Q: The target is kynurenine formamidase from Bacillota, with this sequence: MEIIDLTYTIDKDIPVWPGTPKPRLGSLCSYGKDGFRETALELTSHMGTHMDAPAHLFAKGKTLEQFPAAHFIGKAVVIDCTGIKEGEYITCKYIEPVRELADAADFLLFRTGWEKFWGQEEYMRRSPGLEVDTAKYIARAGKKGVGIDTMSIDAAEARELPAHKVLLGTNQMVIIENLCRLKELGSGLSDLIALPLKYEYADGAPVRAMAYI

The starting minibinder is: GLARFKRDADERLRSMIAAGASSDEKVEYAVNLYDDPGVTLSEELKLLEVINNNLTNEEIDMFFKNLSP

A: All structures and binding effects here are computed, and none is measured.

Q: The first trial makes L48→W and E49→I in the binder's third helix. What happens?

A: Predicted binding is sharply reduced. In the starting design, L48 nestles against target F58, K165 and V166, and E49 rests on F58. The variant has no reliable placement on the target. Tryptophan may be too bulky for leucine's space, though either mutation could be responsible.

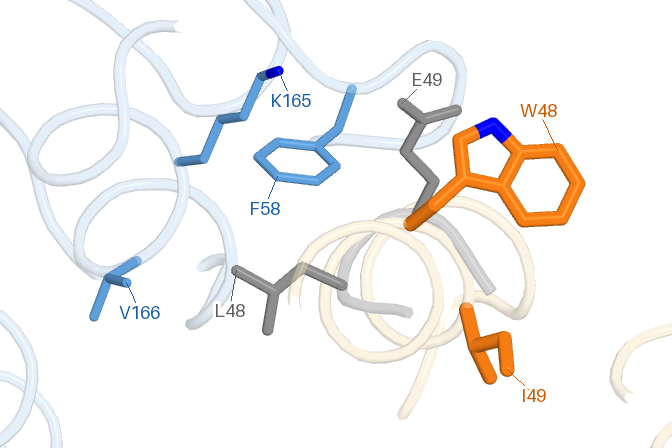
L48→W and E49→I overlaid on the parent's pose near target F58, K165 and V166, with old side chains gray, new ones orange and target residues blue. In every panel, a dashed line is a polar contact in that particular model; only those that persist from model to model count as bonds in the text.

Q: What about K65→H in the fourth helix and L67→F in the loop after it?

A: Predicted binding is essentially unchanged. K65 only grazes target R140, while L67 lies against it. Both new residues hydrogen-bond to R140 through their backbones, and F67 leans on target K136. The contacts don't explain why this brings no gain. The starting design remains the parent.

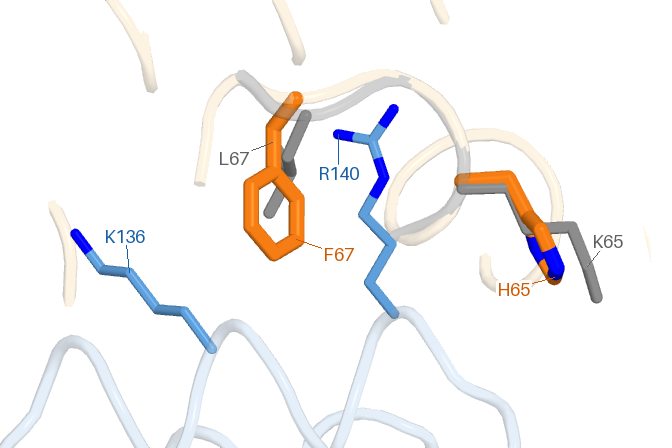
K65→H and L67→F beside target K136 and R140.

Q: And N53→D in the third helix with F64→Y in the fourth?

A: The modelled interaction gets stronger, and this becomes the parent. D53 keeps asparagine's backbone hydrogen bond to target K60. Y64 retains phenylalanine's packing against target A139, G169 and T170, and now also touches V166 and hydrogen-bonds to its backbone. Tyrosine's hydroxyl plausibly anchors the ring, but neither mutation is tested alone.

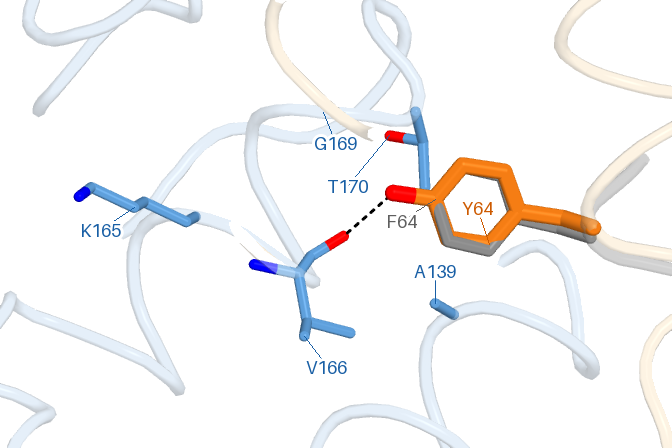
F64→Y among target A139, V166, G169 and T170.

Q: How does E49→I do with I60→L, in the fourth helix?

A: It ranks far lower. Binder position 49 only brushes the target before and after. I60 sits against target T170, whereas L60 merely skims G169, T170 and N171, and binder L48 loses its packing on target F58. Leucine's different branching may fit less snugly, although E49→I could contribute.

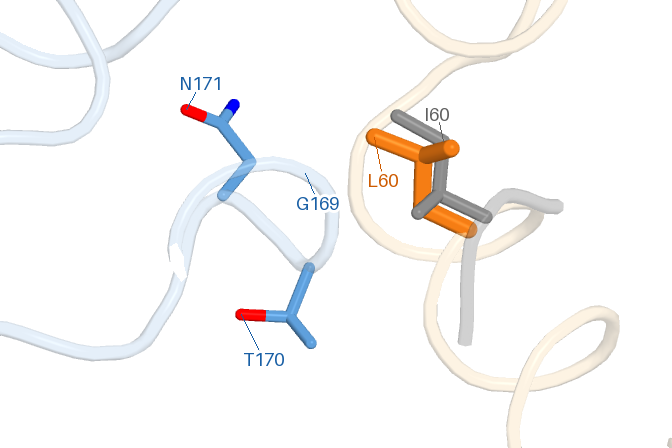
I60→L near target G169, T170 and N171.

Q: Next is N52→R in the third helix, with Y64→F.

A: Computed binding goes down steeply, with no dependable pose. In the parent, N52 lies on target F58 and hydrogen-bonds to the backbone of G169, a close fit that long arginine may not manage. F64 lacks the hydroxyl, but the starting design accommodates it, which casts more suspicion on arginine.

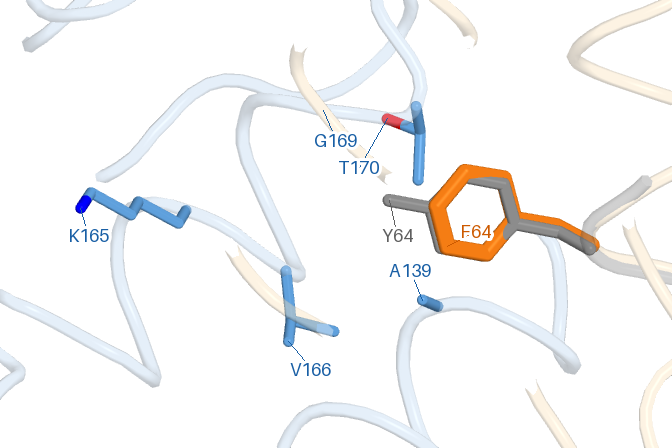
Y64→F beside target A139, V166, G169 and T170.

Q: What do E49→P and Y64→E do?

A: The modelled interaction gets much weaker, and the binder's position becomes uncertain. Proline may distort the third helix, while glutamate puts a charge where the ring covers target A139, V166, G169 and T170.

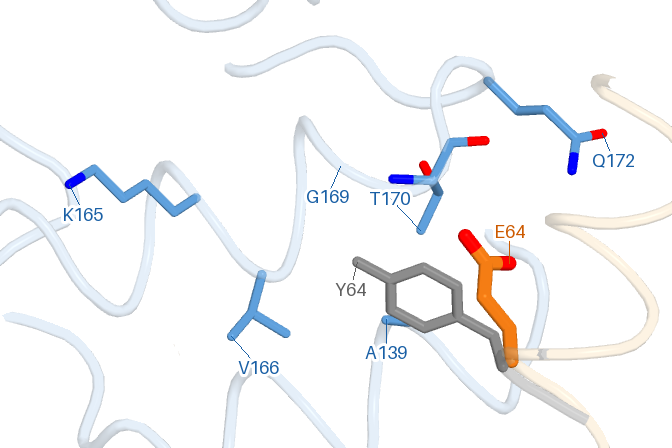
Y64→E overlaid on the parent's pose near target A139, V166 and T170.

Q: And Y64→D with P69→R, at the binder's C-terminus?

A: Predicted binding is greatly reduced, leaving no trustworthy pose. P69 hardly reaches target R140, so the likelier cause is short, charged aspartate, which cannot reproduce tyrosine's broad packing. Arginine might also be repelled by R140.

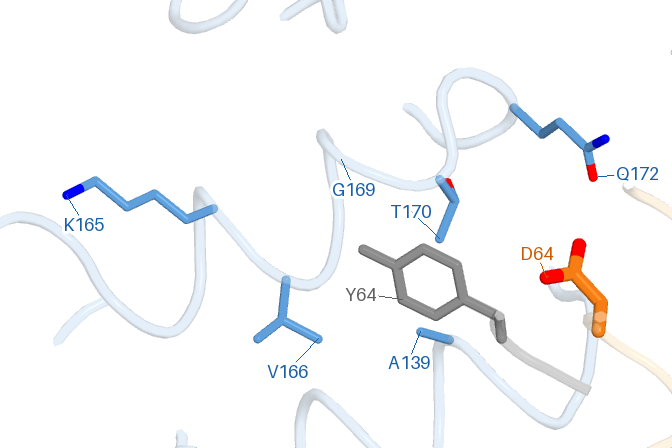
Y64→D near target A139, V166, G169 and T170.

Q: How about N52→D and L67→K?

A: This variant ranks much lower and cannot be placed reliably. Aspartate matches asparagine's size but lacks the amide hydrogen-bond donor that probably engages the backbone of target G169. L67 has a backbone hydrogen bond to target R140, and lysine there would bring like charges together. Either could matter.

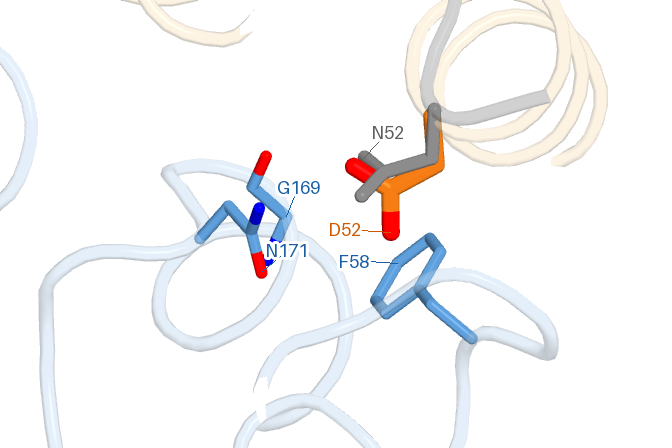
N52→D overlaid on the parent's pose near target F58, G169 and N171.

Q: What follows from Y34→R in the second helix and L45→V in the third?

A: Computed binding goes down a long way, and the pose is unresolved. Y34 rests on target K136, which may repel arginine. L45 packs against target P162 and K165, and shorter valine may leave a gap.

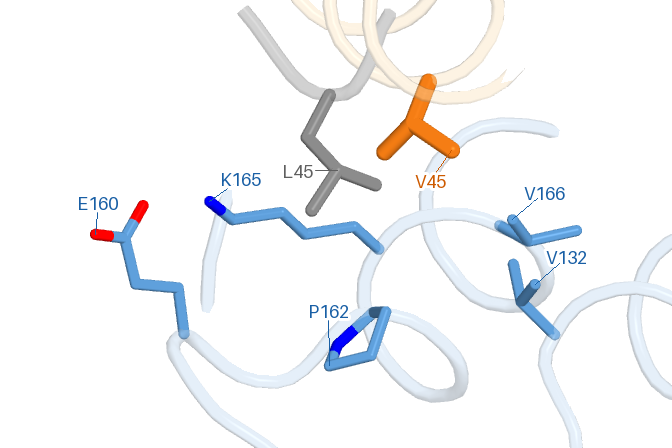
L45→V near target P162, K165 and V166.

Q: What is the result of Y34→K with E49→I?

A: The modelled interaction gets far weaker, without a credible pose. Lysine replaces a ring lying on target K136 with a matching positive charge. However, every variant containing E49→I ranks far lower, so the blame cannot be assigned.

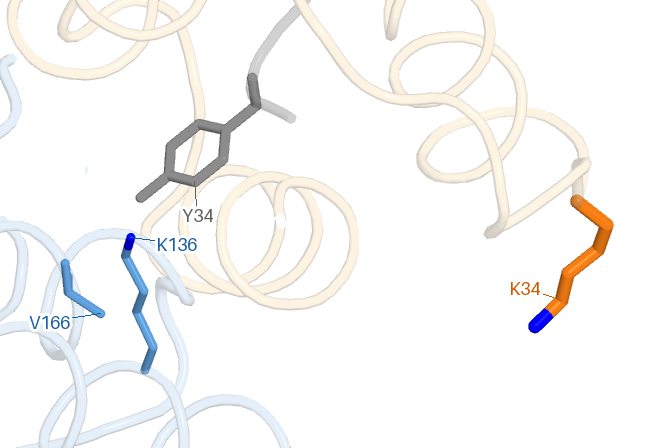
Y34→K overlaid on the parent's pose near target K136 and V166.

Q: And S42→P in the third helix with N66→L in the fourth?

A: Predicted binding is reduced. S42 hydrogen-bonds to target E160, whereas proline has no donor and makes no lasting contact. Binder position 66 has no persistent target contact in either form, so the lost bond is the more apparent explanation.

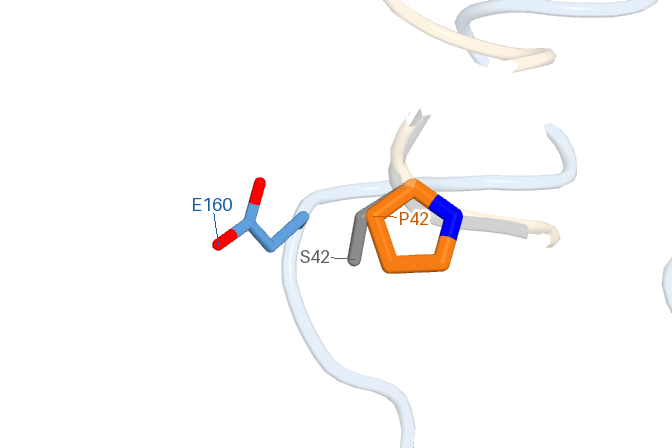
S42→P beside target E160.

Q: Where do Y34→H and L67→K leave the design?

A: It ranks far lower, with no convincing placement. Histidine offers target K136 a smaller, more polar ring than tyrosine, and lysine again adds positive charge near target R140. Both variants with L67→K suffer badly, but each carries another mutation.

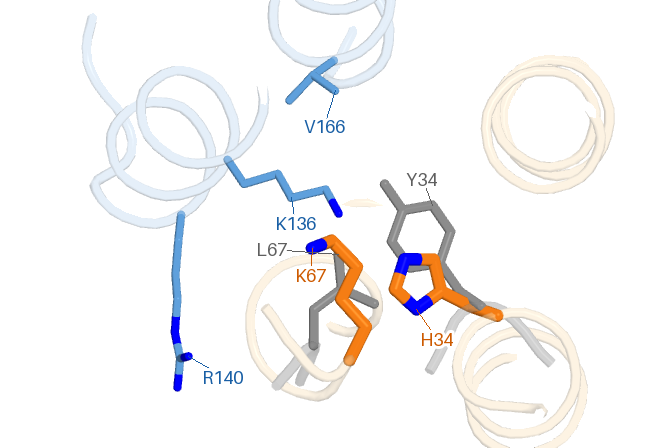
L67→K and Y34→H near target K136, R140 and V166.

Q: What about D61→S in the fourth helix with L67→Y?

A: Predicted binding is improved, and both mutations pass into the new parent. Serine gives up D61's hydrogen bond to target Q172. Y67 keeps the backbone bond to target R140, packs against K136 and hydrogen-bonds to the K136 backbone. Binder N52 also gains packing on target G169. The earlier F67 variant touches K136 without a predicted gain, so the hydroxyl may matter, though the accompanying mutations differ.

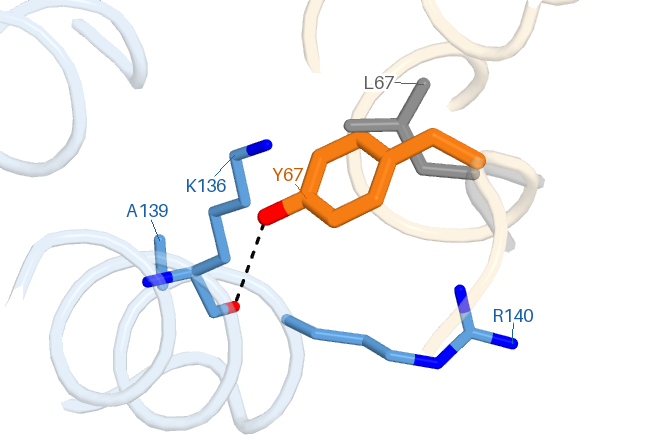
L67→Y beside target K136, A139 and R140.

Q: How does E44→S, in the third helix, fare with Y64→A?

A: Computed binding goes down sharply, and no reliable pose emerges. Serine cannot maintain E44's salt bridge to target K136. Alanine removes the ring whose hydroxyl, in this parent, bonds to the backbones of target V166 and T170. Both losses probably hurt.

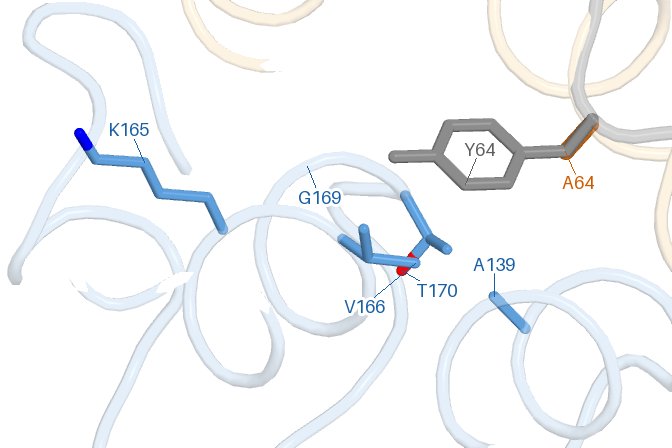
Y64→A overlaid on the parent's pose near target A139, V166, G169 and T170.

Q: And K65→G with Y67→T?

A: The modelled interaction gets weaker. G65 loses K65's backbone bond to target R140, perhaps because glycine loosens the helix. T67 keeps its own backbone bond to R140 but has neither tyrosine's packing nor its hydrogen bond at target K136. Binder N52 also stops packing on target G169.

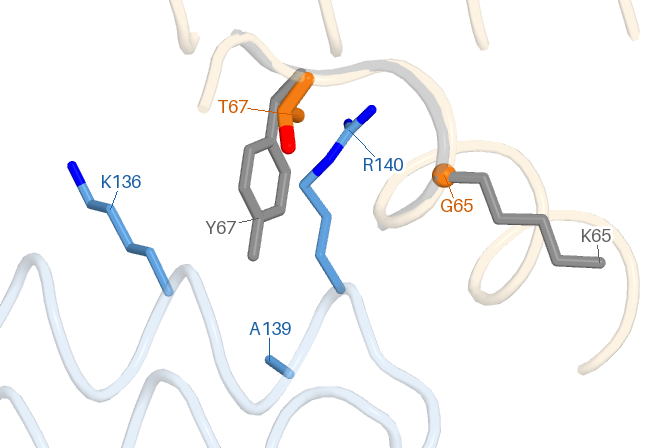
Y67→T and K65→G near target K136, A139 and R140.

Q: What happens with Y34→E and E49→Q?

A: The variant ranks lower. E34 trades ring packing on target K136 for a salt bridge. Q49 packs on target F58, which E49 only brushes, and hydrogen-bonds to the backbone of target L57. Meanwhile, binder Y67 loses its bond to the K136 backbone. That loss and the missing ring may outweigh the new contacts.

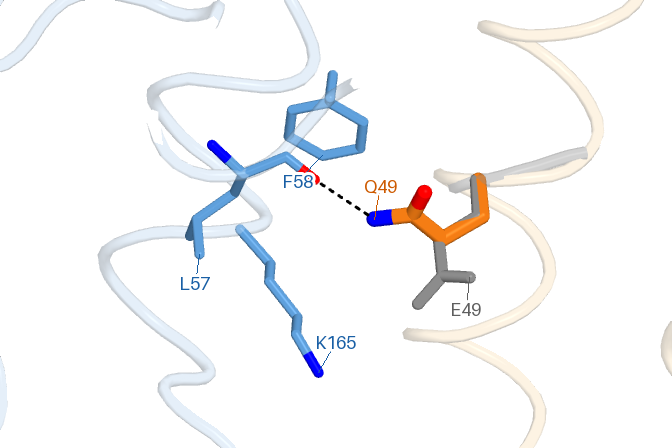
E49→Q near target L57, F58 and K165.

Q: Which design ranks highest overall?

A: The one carrying N53→D, D61→S, F64→Y and L67→Y. It ranks far higher than the start, and its interface is predicted with confidence: GLARFKRDADERLRSMIAAGASSDEKVEYAVNLYDDPGVTLSEELKLLEVINDNLTNEEISMFYKNYSP

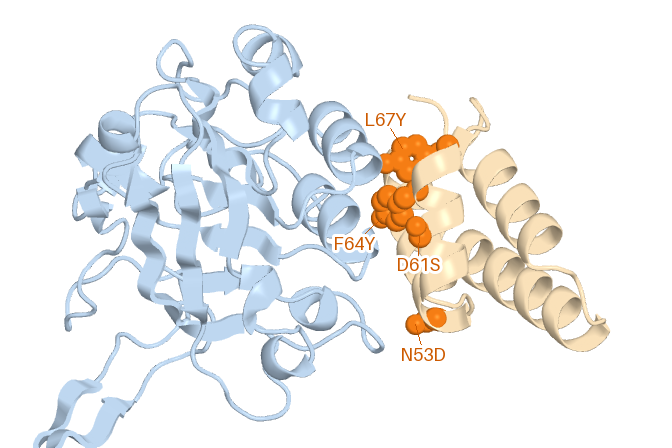
The final complex, with the target pale blue, the binder pale orange and side chains that differ from the start as orange spheres.

Q: What does this target want from a binder?

A: The predictions favor tyrosines at binder positions 64 and 67, combining ring packing with hydrogen bonds to the target's backbone: Y64 at V166 and T170, and Y67 at K136. They also favor keeping binder Y34 and E44 around target K136, for packing and a salt bridge respectively.

Binder L41, L45, L48 and I60 supply hydrophobic contact with target V132, P162, F58 and T170, respectively. Small or medium hydrogen-bond donors suit the polar spots, with binder S42 at target E160, N52 at G169 and N57 at N171, although N57 and L41 are never varied.

The predictions disfavor small or charged residues at binder position 64, positive charge at 34 or 67, charge at 52, isoleucine at 49, proline in the third helix, and reshaping L45, L48 or I60. Because the mutations come in pairs, each of these preferences remains an inference.